Biochemist: What surface of the target does this binder cover?

Structural biologist: The target is a FixJ family two-component response regulator from Pseudomonas, and the binder, a nanobody, covers a patch of helices and neighbouring loops. All structures and binding effects here are computed, not measured.

Biochemist: The target sequence is: MSNTAIISIIEDDESVRVALDGLLRANGYHVRTYASALDFLSSTGPGQTTCLISDIKMPGMSGIQMHHELSALGIDIPIIFISGYPGVPPRSRAGATEPVAFFPKPFNCAELIACVESVLKRLA

The starting nanobody is: QVQLVESGGGLVQAEGSLRLSCLVSGDIPDKYILGWYRQAPGKQREFVARITNEDTIDYADSVRGRFTISKDNSKKTLYLQMGSLQPEDTAVYYCRLLTTKAYWGQGTQVTVSS

The predicted pose of the binder on its target:
């Protein structure tokens, strides 16, 4: 069990990434940011992350594909998706962890923080 | 253009050892994940082991302690040292390179007899 929770943010849009980073740090969380799914997957991040916040549509590898890659590794990190796209949330496939929540862009900051807090309380 | 060629598969008795190799050719970006996957007859392809450009290593629970993944950057070769082999390890083993897309080798057959 880790004494320190790390929130990892996967977002290709720099302005959104900076905004999320600032929001979470202002609320007292330890944060790491990644500009792409591959950056996250190829780093030590998957072994250190308590909760993921990820965009769905990103160049190269999508947040959904990243989630499937983590599941294949046996890594079960709670994930919150953020999307600027209108549409139906992706259906979970068998064996994959369901996303915790789905937020539109622009996201409601208070609701996002409440969701993160809820995730971390369940893991404590 | 990236190409992956596996070798080293074969028939081995239970408790035996085998070493698989995967030669990676072509231009590889600085960030990547190399890995081994396997597919037994009638089953879905499953993860075995991976190593990243930063040398972060992960194993499936079923092979942890028995298999060792490594790479040699100068030879552009990925290895899988398989020890304490059991009949349930019988499968076609695939080398995989993950960048912004996935590249797969042709696979090499490993058969473990009792």
């Amino acid at each position: 069990m880790s004494n320190t929770a790390i929130i990892s943010i996967i977002e290709d849009d720099e302005s959104v990434r900076v905004a999320l980073d600032g929001l979470l740090r202002a609320n007292g969380y330890h944060v790491r940011t990644y500009a792409s799914a591959l950056d996250f997957l190829s780093s030590t991040g998957p072994g250190q992350t308590t909760c993921l916040i990820s965009d769905i549509k990103m160049p190269g590898m999508s947040g959904i594909q990243m989630h499937h890659e983590l599941s294949a590794l046996g890594i079960d990190i709670p994930i919150i998706f953020i999307s600027g796209y209108p549409g139906v949330p992706p259906r979970s496939r068998a064996g994959a962890t369901e996303p915790v929540a789905f937020f539109p862009k622009p996201f409601n900051c208070a609701e996002l923080i409440a969701c993160v807090e809820s995730v971390l309380k369940r893991l404590a | 253009q990236v190409q992956l060629v596996e070798s080293g598969g074969g028939l081995v008795q239970a408790e035996g050892s085998l070493r698989l190799s995967c030669l990676v050719s072509g231009d590889i970006p600085d960030k990547y994940i190399l890995g081994w996957y396997r597919q037994a007859p009638g089953k879905q392809r499953e993860f075995v082991a991976r190593i990243t450009n930063e040398d972060t290593i992960d194993y499936a629970d079923s092979v942890r302690g028995r298999f060792t993944i490594s790479k040699d950057n100068s030879k552009k070769t990925l290895y899988l040292q398989m020890g304490s082999l059991q009949p349930e390890d019988t499968a076609v083993y695939y080398c995989r390179l993950l960048t912004t897309k996935a590249y797969w080798g042709q696979g090499t057959q490993v058969t473990v007899s009792s």

With each chain numbered sequentially, not by an antibody scheme, how do they meet?

Structural biologist: In the binder's first binding loop, CDR1, Lys31 lies against target Leu38 and forms a salt bridge with Asp39, while Ile33 touches target Leu38, Leu41 and Ser42. In CDR2, Arg50 and Thr52 hydrogen-bond to the target's backbone. Framework Phe47 rests on target Leu73. From CDR3, Arg96 pairs with target Glu69, Leu98 meets target Met61 and Glu69, and Thr100 touches target Gly60.

Biochemist: What happens with tryptophan in place of the binder's Arg50?

Structural biologist: It is predicted to destabilize the complex greatly. Arginine hydrogen-bonds to the backbone of target Leu41 and leans on Leu73; with tryptophan, no reliable binding arrangement emerges. A rigid ring probably cannot reproduce arginine's long, polar reach.

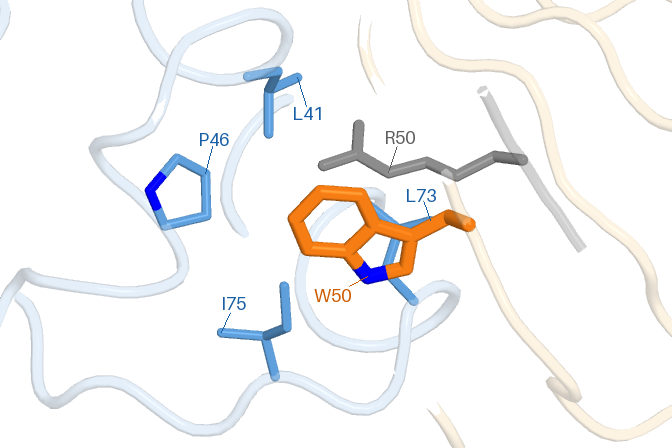
Tryptophan in place of binder Arg50, with the old side chain gray, the new one orange, and target Leu41, Pro46, Leu73 and Ile75 blue. Only one of the repeated predictions is pictured each time, with dashes for its possible hydrogen bonds; the text follows the consensus of the predictions, so the two can differ.

Biochemist: And leucine in place of binder Thr52?

Structural biologist: That design is a poorer predicted binder. Threonine sits against target Ser42 and hydrogen-bonds to its backbone, whereas the leucine design cannot be placed with confidence. Leucine's extra bulk or lack of a hydroxyl could be responsible.

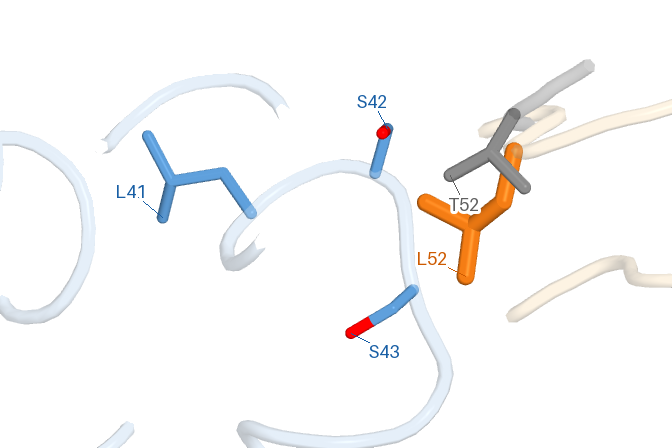
Leucine in place of binder Thr52, with target Leu41, Ser42 and Ser43.

Biochemist: What about threonine in place of Ile28, in CDR1?

Structural biologist: It is predicted to be harmless, but brings no gain, so the starting design stays. Neither side chain keeps a contact with the target, which may explain why the added polarity matters little.

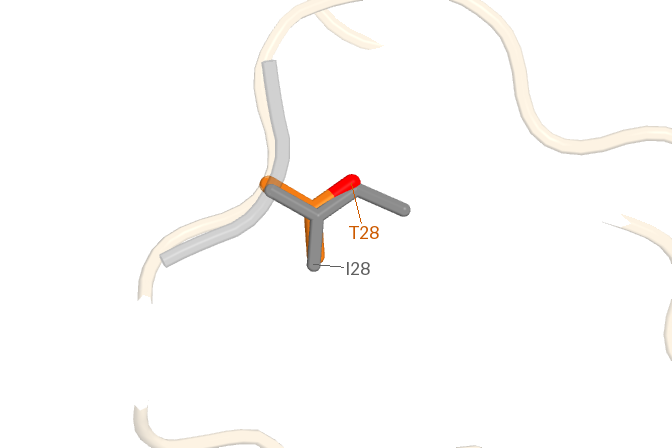
Threonine in place of binder Ile28, with no target residue close enough to draw.

Biochemist: How does serine in place of Asn53, in CDR2, fare?

Structural biologist: This design is predicted to bind more tightly and becomes the best design so far. Both residues only graze target Ser42, but the neighbouring binder Glu54 now rests against target Ser43. The smaller serine may let the loop settle closer.

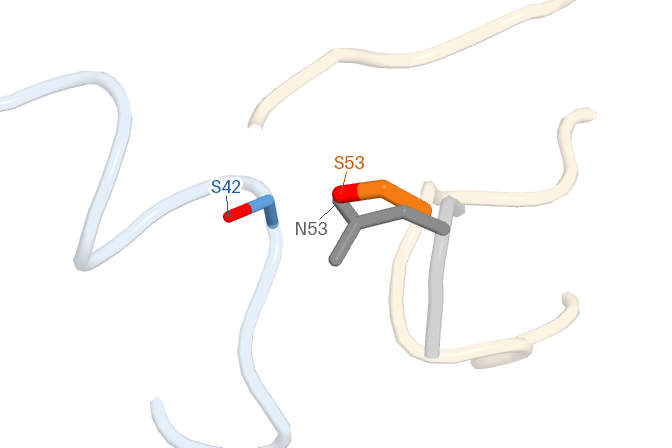
Serine in place of binder Asn53, with target Ser42.

Biochemist: Keeping Ser53, what does asparagine in place of binder Arg96 do?

Structural biologist: It is predicted to be very harmful. Arginine forms a salt bridge with target Glu69, and with asparagine the binder's position becomes uncertain. A short, neutral amide presumably supplies neither the reach nor the charge for that pairing.

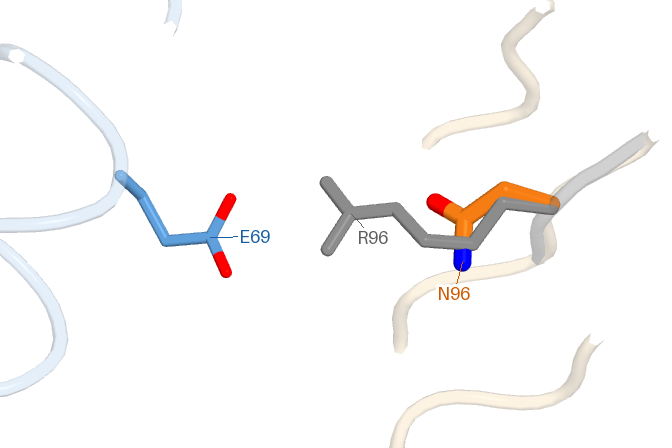
Asparagine in place of binder Arg96, laid onto the earlier design's pose, with target Glu69.

Biochemist: Suppose the binder has both serine in place of Thr52 and serine in place of Leu98?

Structural biologist: It is predicted to bind far more weakly than the best design so far. Thr52 engages target Ser42, and Leu98 lies against target Met61 and Glu69; with two serines, there is no dependable model of the complex. Both substitutions remove nonpolar surface, but their effects cannot be separated here.

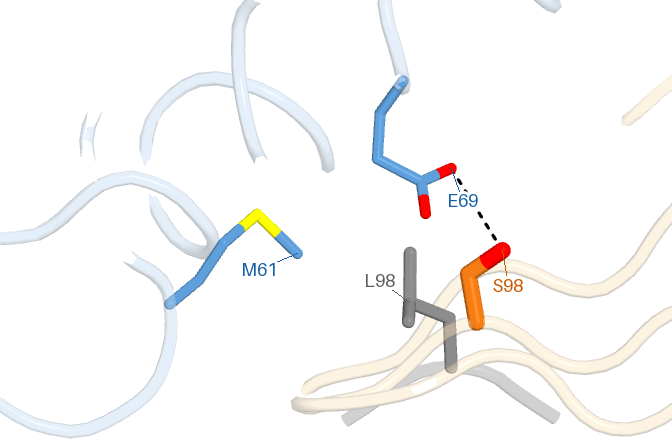
Serine in place of binder Leu98, with target Met61 and Glu69.

Biochemist: And asparagine in place of binder Thr52, on its own?

Structural biologist: The result is a much poorer predicted binder. Threonine's close fit to target Ser42 gives way to an uncertain placement. Asparagine can form hydrogen bonds too, so polarity alone seems insufficient without threonine's compact geometry.

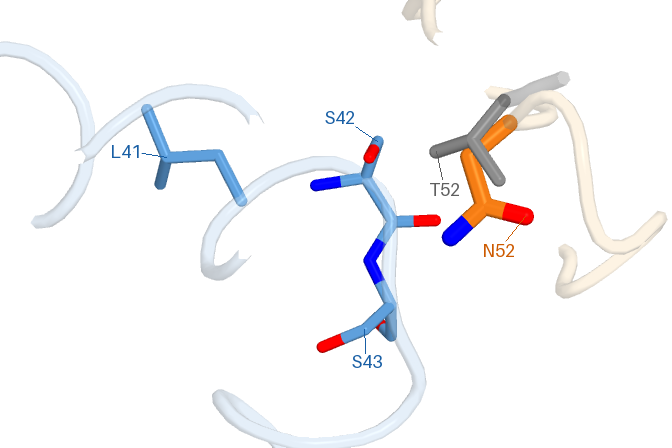
Asparagine in place of binder Thr52, with target Leu41, Ser42 and Ser43.

Biochemist: What about isoleucine in place of that same Thr52?

Structural biologist: It is predicted to destabilize the complex severely, again leaving no trustworthy arrangement. Isoleucine branches at the same carbon as threonine but is larger and has no hydroxyl. The site at target Ser42 appears to favor a small side chain with a precisely placed hydrogen bond.

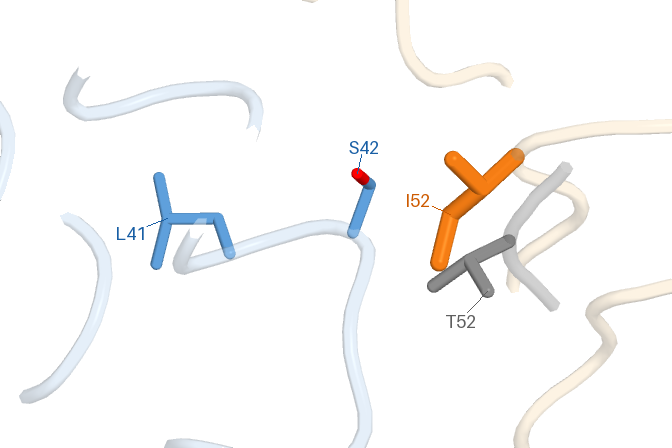
Isoleucine in place of binder Thr52, with target Leu41 and Ser42.

Biochemist: What comes of valine in place of Ile33, in CDR1, together with proline in place of Thr100, in CDR3?

Structural biologist: The pair is predicted to stabilize the complex, and both join Ser53 in the best design so far. Valine gives up isoleucine's contact with target Leu38 but keeps Leu41 and Ser42. Proline retains threonine's contact with target Gly60 and adds Met61. Its nonpolar ring may suit methionine and stiffen the loop, though neither substitution can be credited alone.

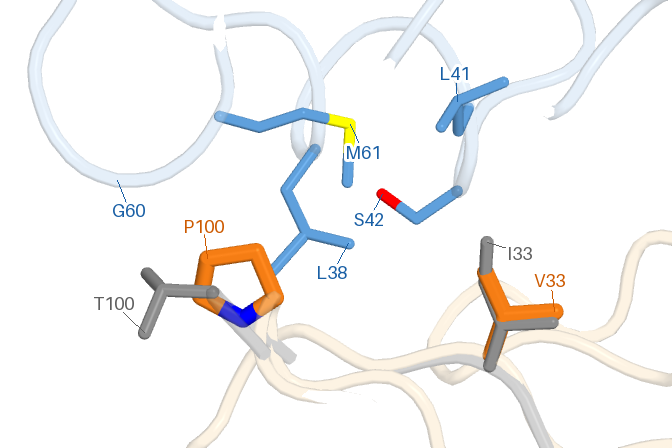
Valine in place of binder Ile33 and proline in place of binder Thr100, with target Leu38, Leu41, Ser42, Gly60 and Met61.

Biochemist: On that background, what about tyrosine in place of binder Arg50?

Structural biologist: The design is predicted to bind much more weakly. Tyrosine still touches target Leu73, but the hydrogen bond to the Leu41 backbone disappears, and binder Val33 loses contact with target Ser42. Its hydroxyl apparently cannot stand in for arginine's tip.

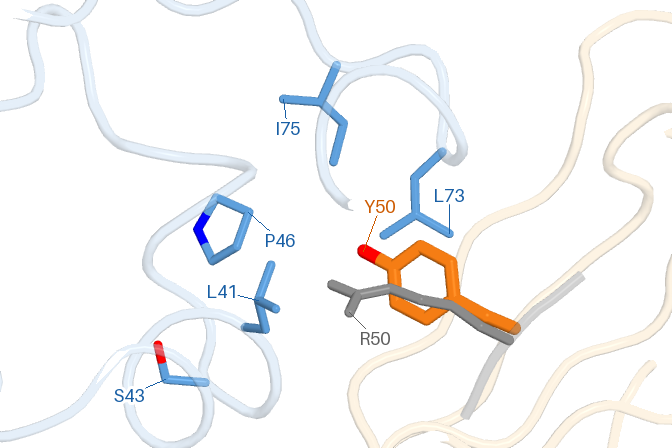
Tyrosine in place of binder Arg50, with target Leu41, Ser43, Pro46, Leu73 and Ile75.

Biochemist: And valine in place of Glu54, in CDR2?

Structural biologist: That substitution is predicted to be very harmful. Glutamate by now lies against target Ser42 and Ser43, while valine makes no lasting contact. The binder shifts, and its Leu98 parts from target Glu69. A longer, polar side chain may suit these serines and help orient the nanobody.

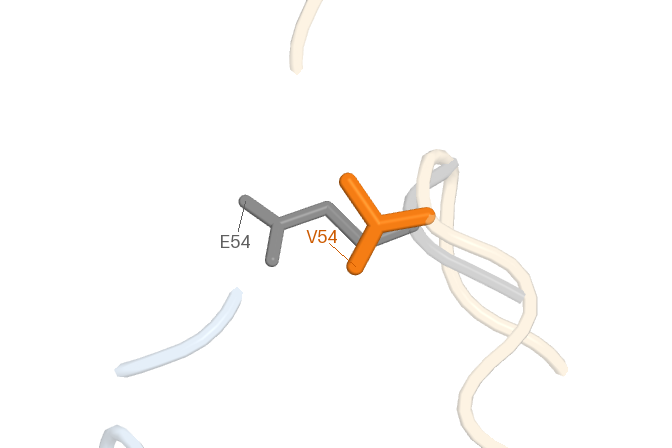
Valine in place of binder Glu54, with the old binder laid onto the new pose and no target residue close enough to draw.

Biochemist: What about valine in place of Thr56, in the same loop?

Structural biologist: It is predicted to be helpful and is carried forward in the best design so far. Threonine only brushes target Ser42, Ser43 and Thr44, whereas valine settles against the latter two. Exchanging a hydroxyl for a methyl preserves the shape and probably improves the fit to their carbon atoms.

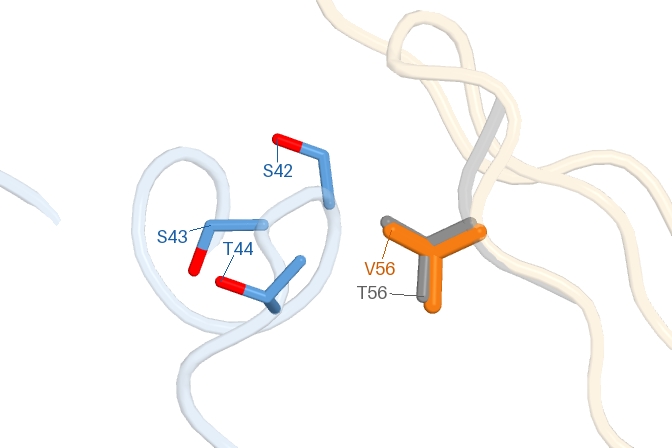
Valine in place of binder Thr56, with target Ser42, Ser43 and Thr44.

Biochemist: How does the binder fare with serine in place of Lys31 plus isoleucine in place of Arg50?

Structural biologist: It is a far poorer predicted binder. At this stage Lys31 touches only target Leu38; serine keeps that contact and adds a hydrogen bond to target Asp39. Isoleucine still meets target Leu73 but lacks the bond to Leu41, and binder Val33 separates from target Ser42. The other Arg50 substitutions make losing arginine the likely cause, although serine's own effect is unknown.

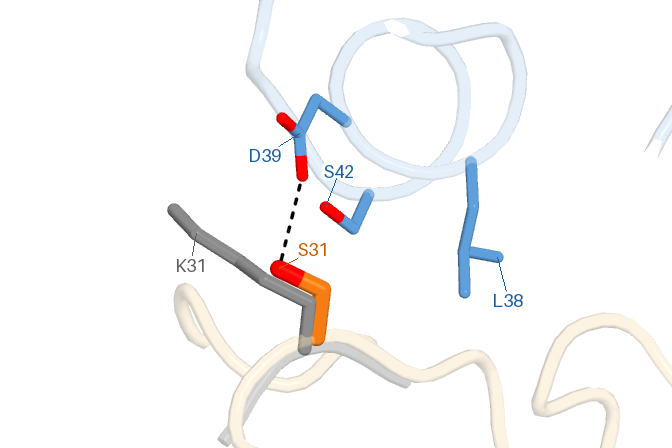
Serine in place of binder Lys31, with target Leu38, Asp39 and Ser42.

Biochemist: What does glutamine in place of binder Leu98 do?

Structural biologist: It is predicted to destabilize the complex. Leucine touches target Met61 and Glu69, while glutamine keeps only Met61, and binder Pro100 loses its own contact with that methionine. A polar amide probably fits this greasy spot less well.

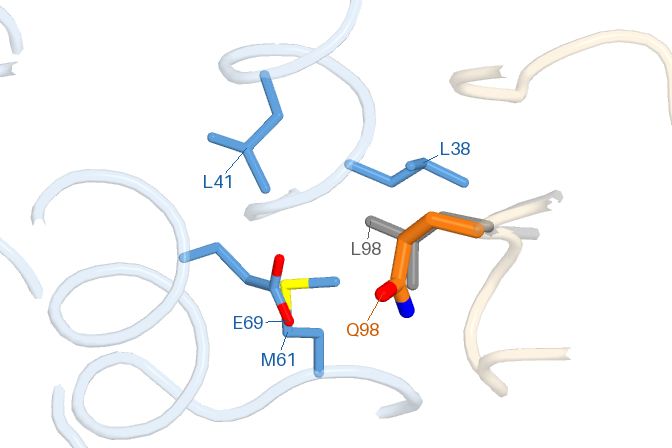
Glutamine in place of binder Leu98, with target Leu38, Leu41, Met61 and Glu69.

Biochemist: And phenylalanine in place of binder Arg50?

Structural biologist: Compared with the best design so far, this one is predicted to bind far more weakly. The ring rests on target Leu73 but has no donor for the Leu41 backbone, and binder Val33 again loses target Ser42. Nonpolar contact alone seems inadequate.

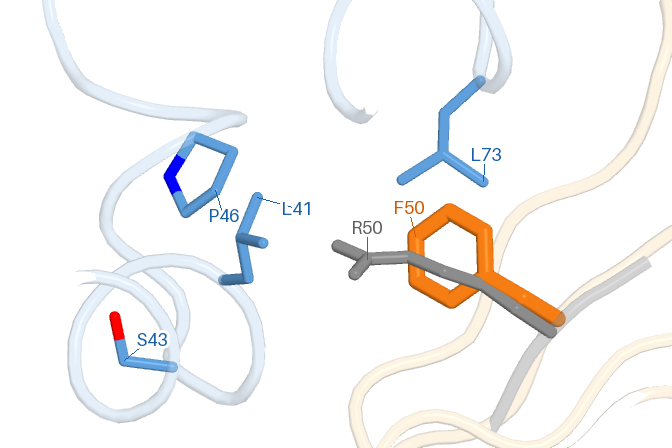
Phenylalanine in place of binder Arg50, with target Leu41, Ser43, Pro46 and Leu73.

Biochemist: What about methionine in place of binder Arg50?

Structural biologist: It too is predicted to be very harmful. Contact with target Leu73 survives, while the bond to target Leu41 and binder Val33's contact with target Ser42 go. Methionine is long and flexible, which suggests that the replacements here lack arginine's charged, hydrogen-bonding tip more than its flexibility.

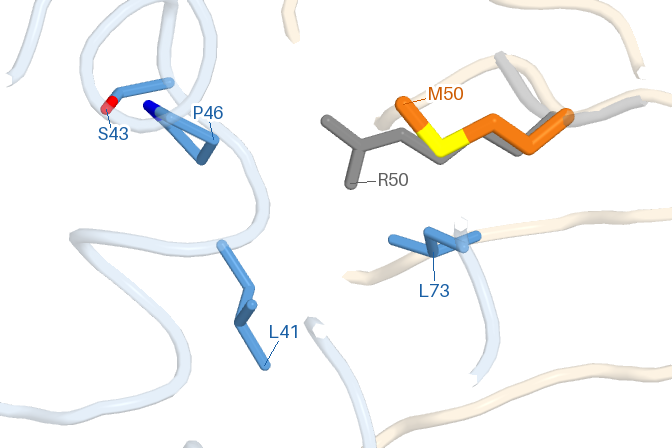
Methionine in place of binder Arg50, with target Leu41, Ser43, Pro46 and Leu73.

Biochemist: And serine in place of Ala102, in CDR3?

Structural biologist: Predicted binding is about the same, and the substitution is not kept. Neither residue consistently touches the target, so the added hydroxyl presumably has no partner there.

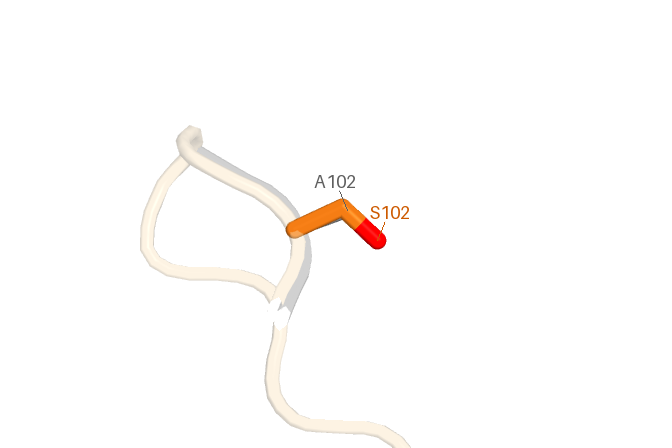
Serine in place of binder Ala102, with no target residue close enough to draw.

Biochemist: Which design is best overall?

Structural biologist: The one with serine in place of Asn53, valine in place of Ile33, proline in place of Thr100 and valine in place of Thr56. It is a far better predicted binder than the start, with a confidently modelled interface.

Its sequence is: QVQLVESGGGLVQAEGSLRLSCLVSGDIPDKYVLGWYRQAPGKQREFVARITSEDVIDYADSVRGRFTISKDNSKKTLYLQMGSLQPEDTAVYYCRLLTPKAYWGQGTQVTVSS

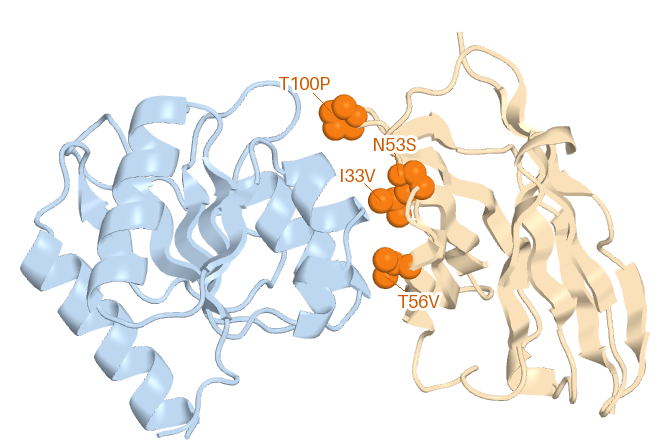
The whole final complex, with the target pale blue, the binder pale orange and the side chains that differ from the start as orange spheres.

Biochemist: So what does this target want from a binder?

Structural biologist: The predictions favor three polar anchors on the binder: Arg50 reaching the backbone of target Leu41, a compact Thr52 bonding to the backbone of target Ser42, and a positive Arg96 opposite target Glu69. In CDR2 they also favor a small serine at 53, glutamate at 54 beside the target's serines, and valine at 56 against target Ser43 and Thr44.

Nonpolar binder residues complete the modelled interface: Phe47 on target Leu73, Leu98 on target Met61 and, favored as a pair, Val33 on target Leu41 and Ser42 with Pro100 on target Leu38, Gly60 and Met61. The predictions argue against aromatic or nonpolar replacements for binder Arg50, larger residues at 52, valine at 54, a short neutral side chain at 96 and a polar one at 98.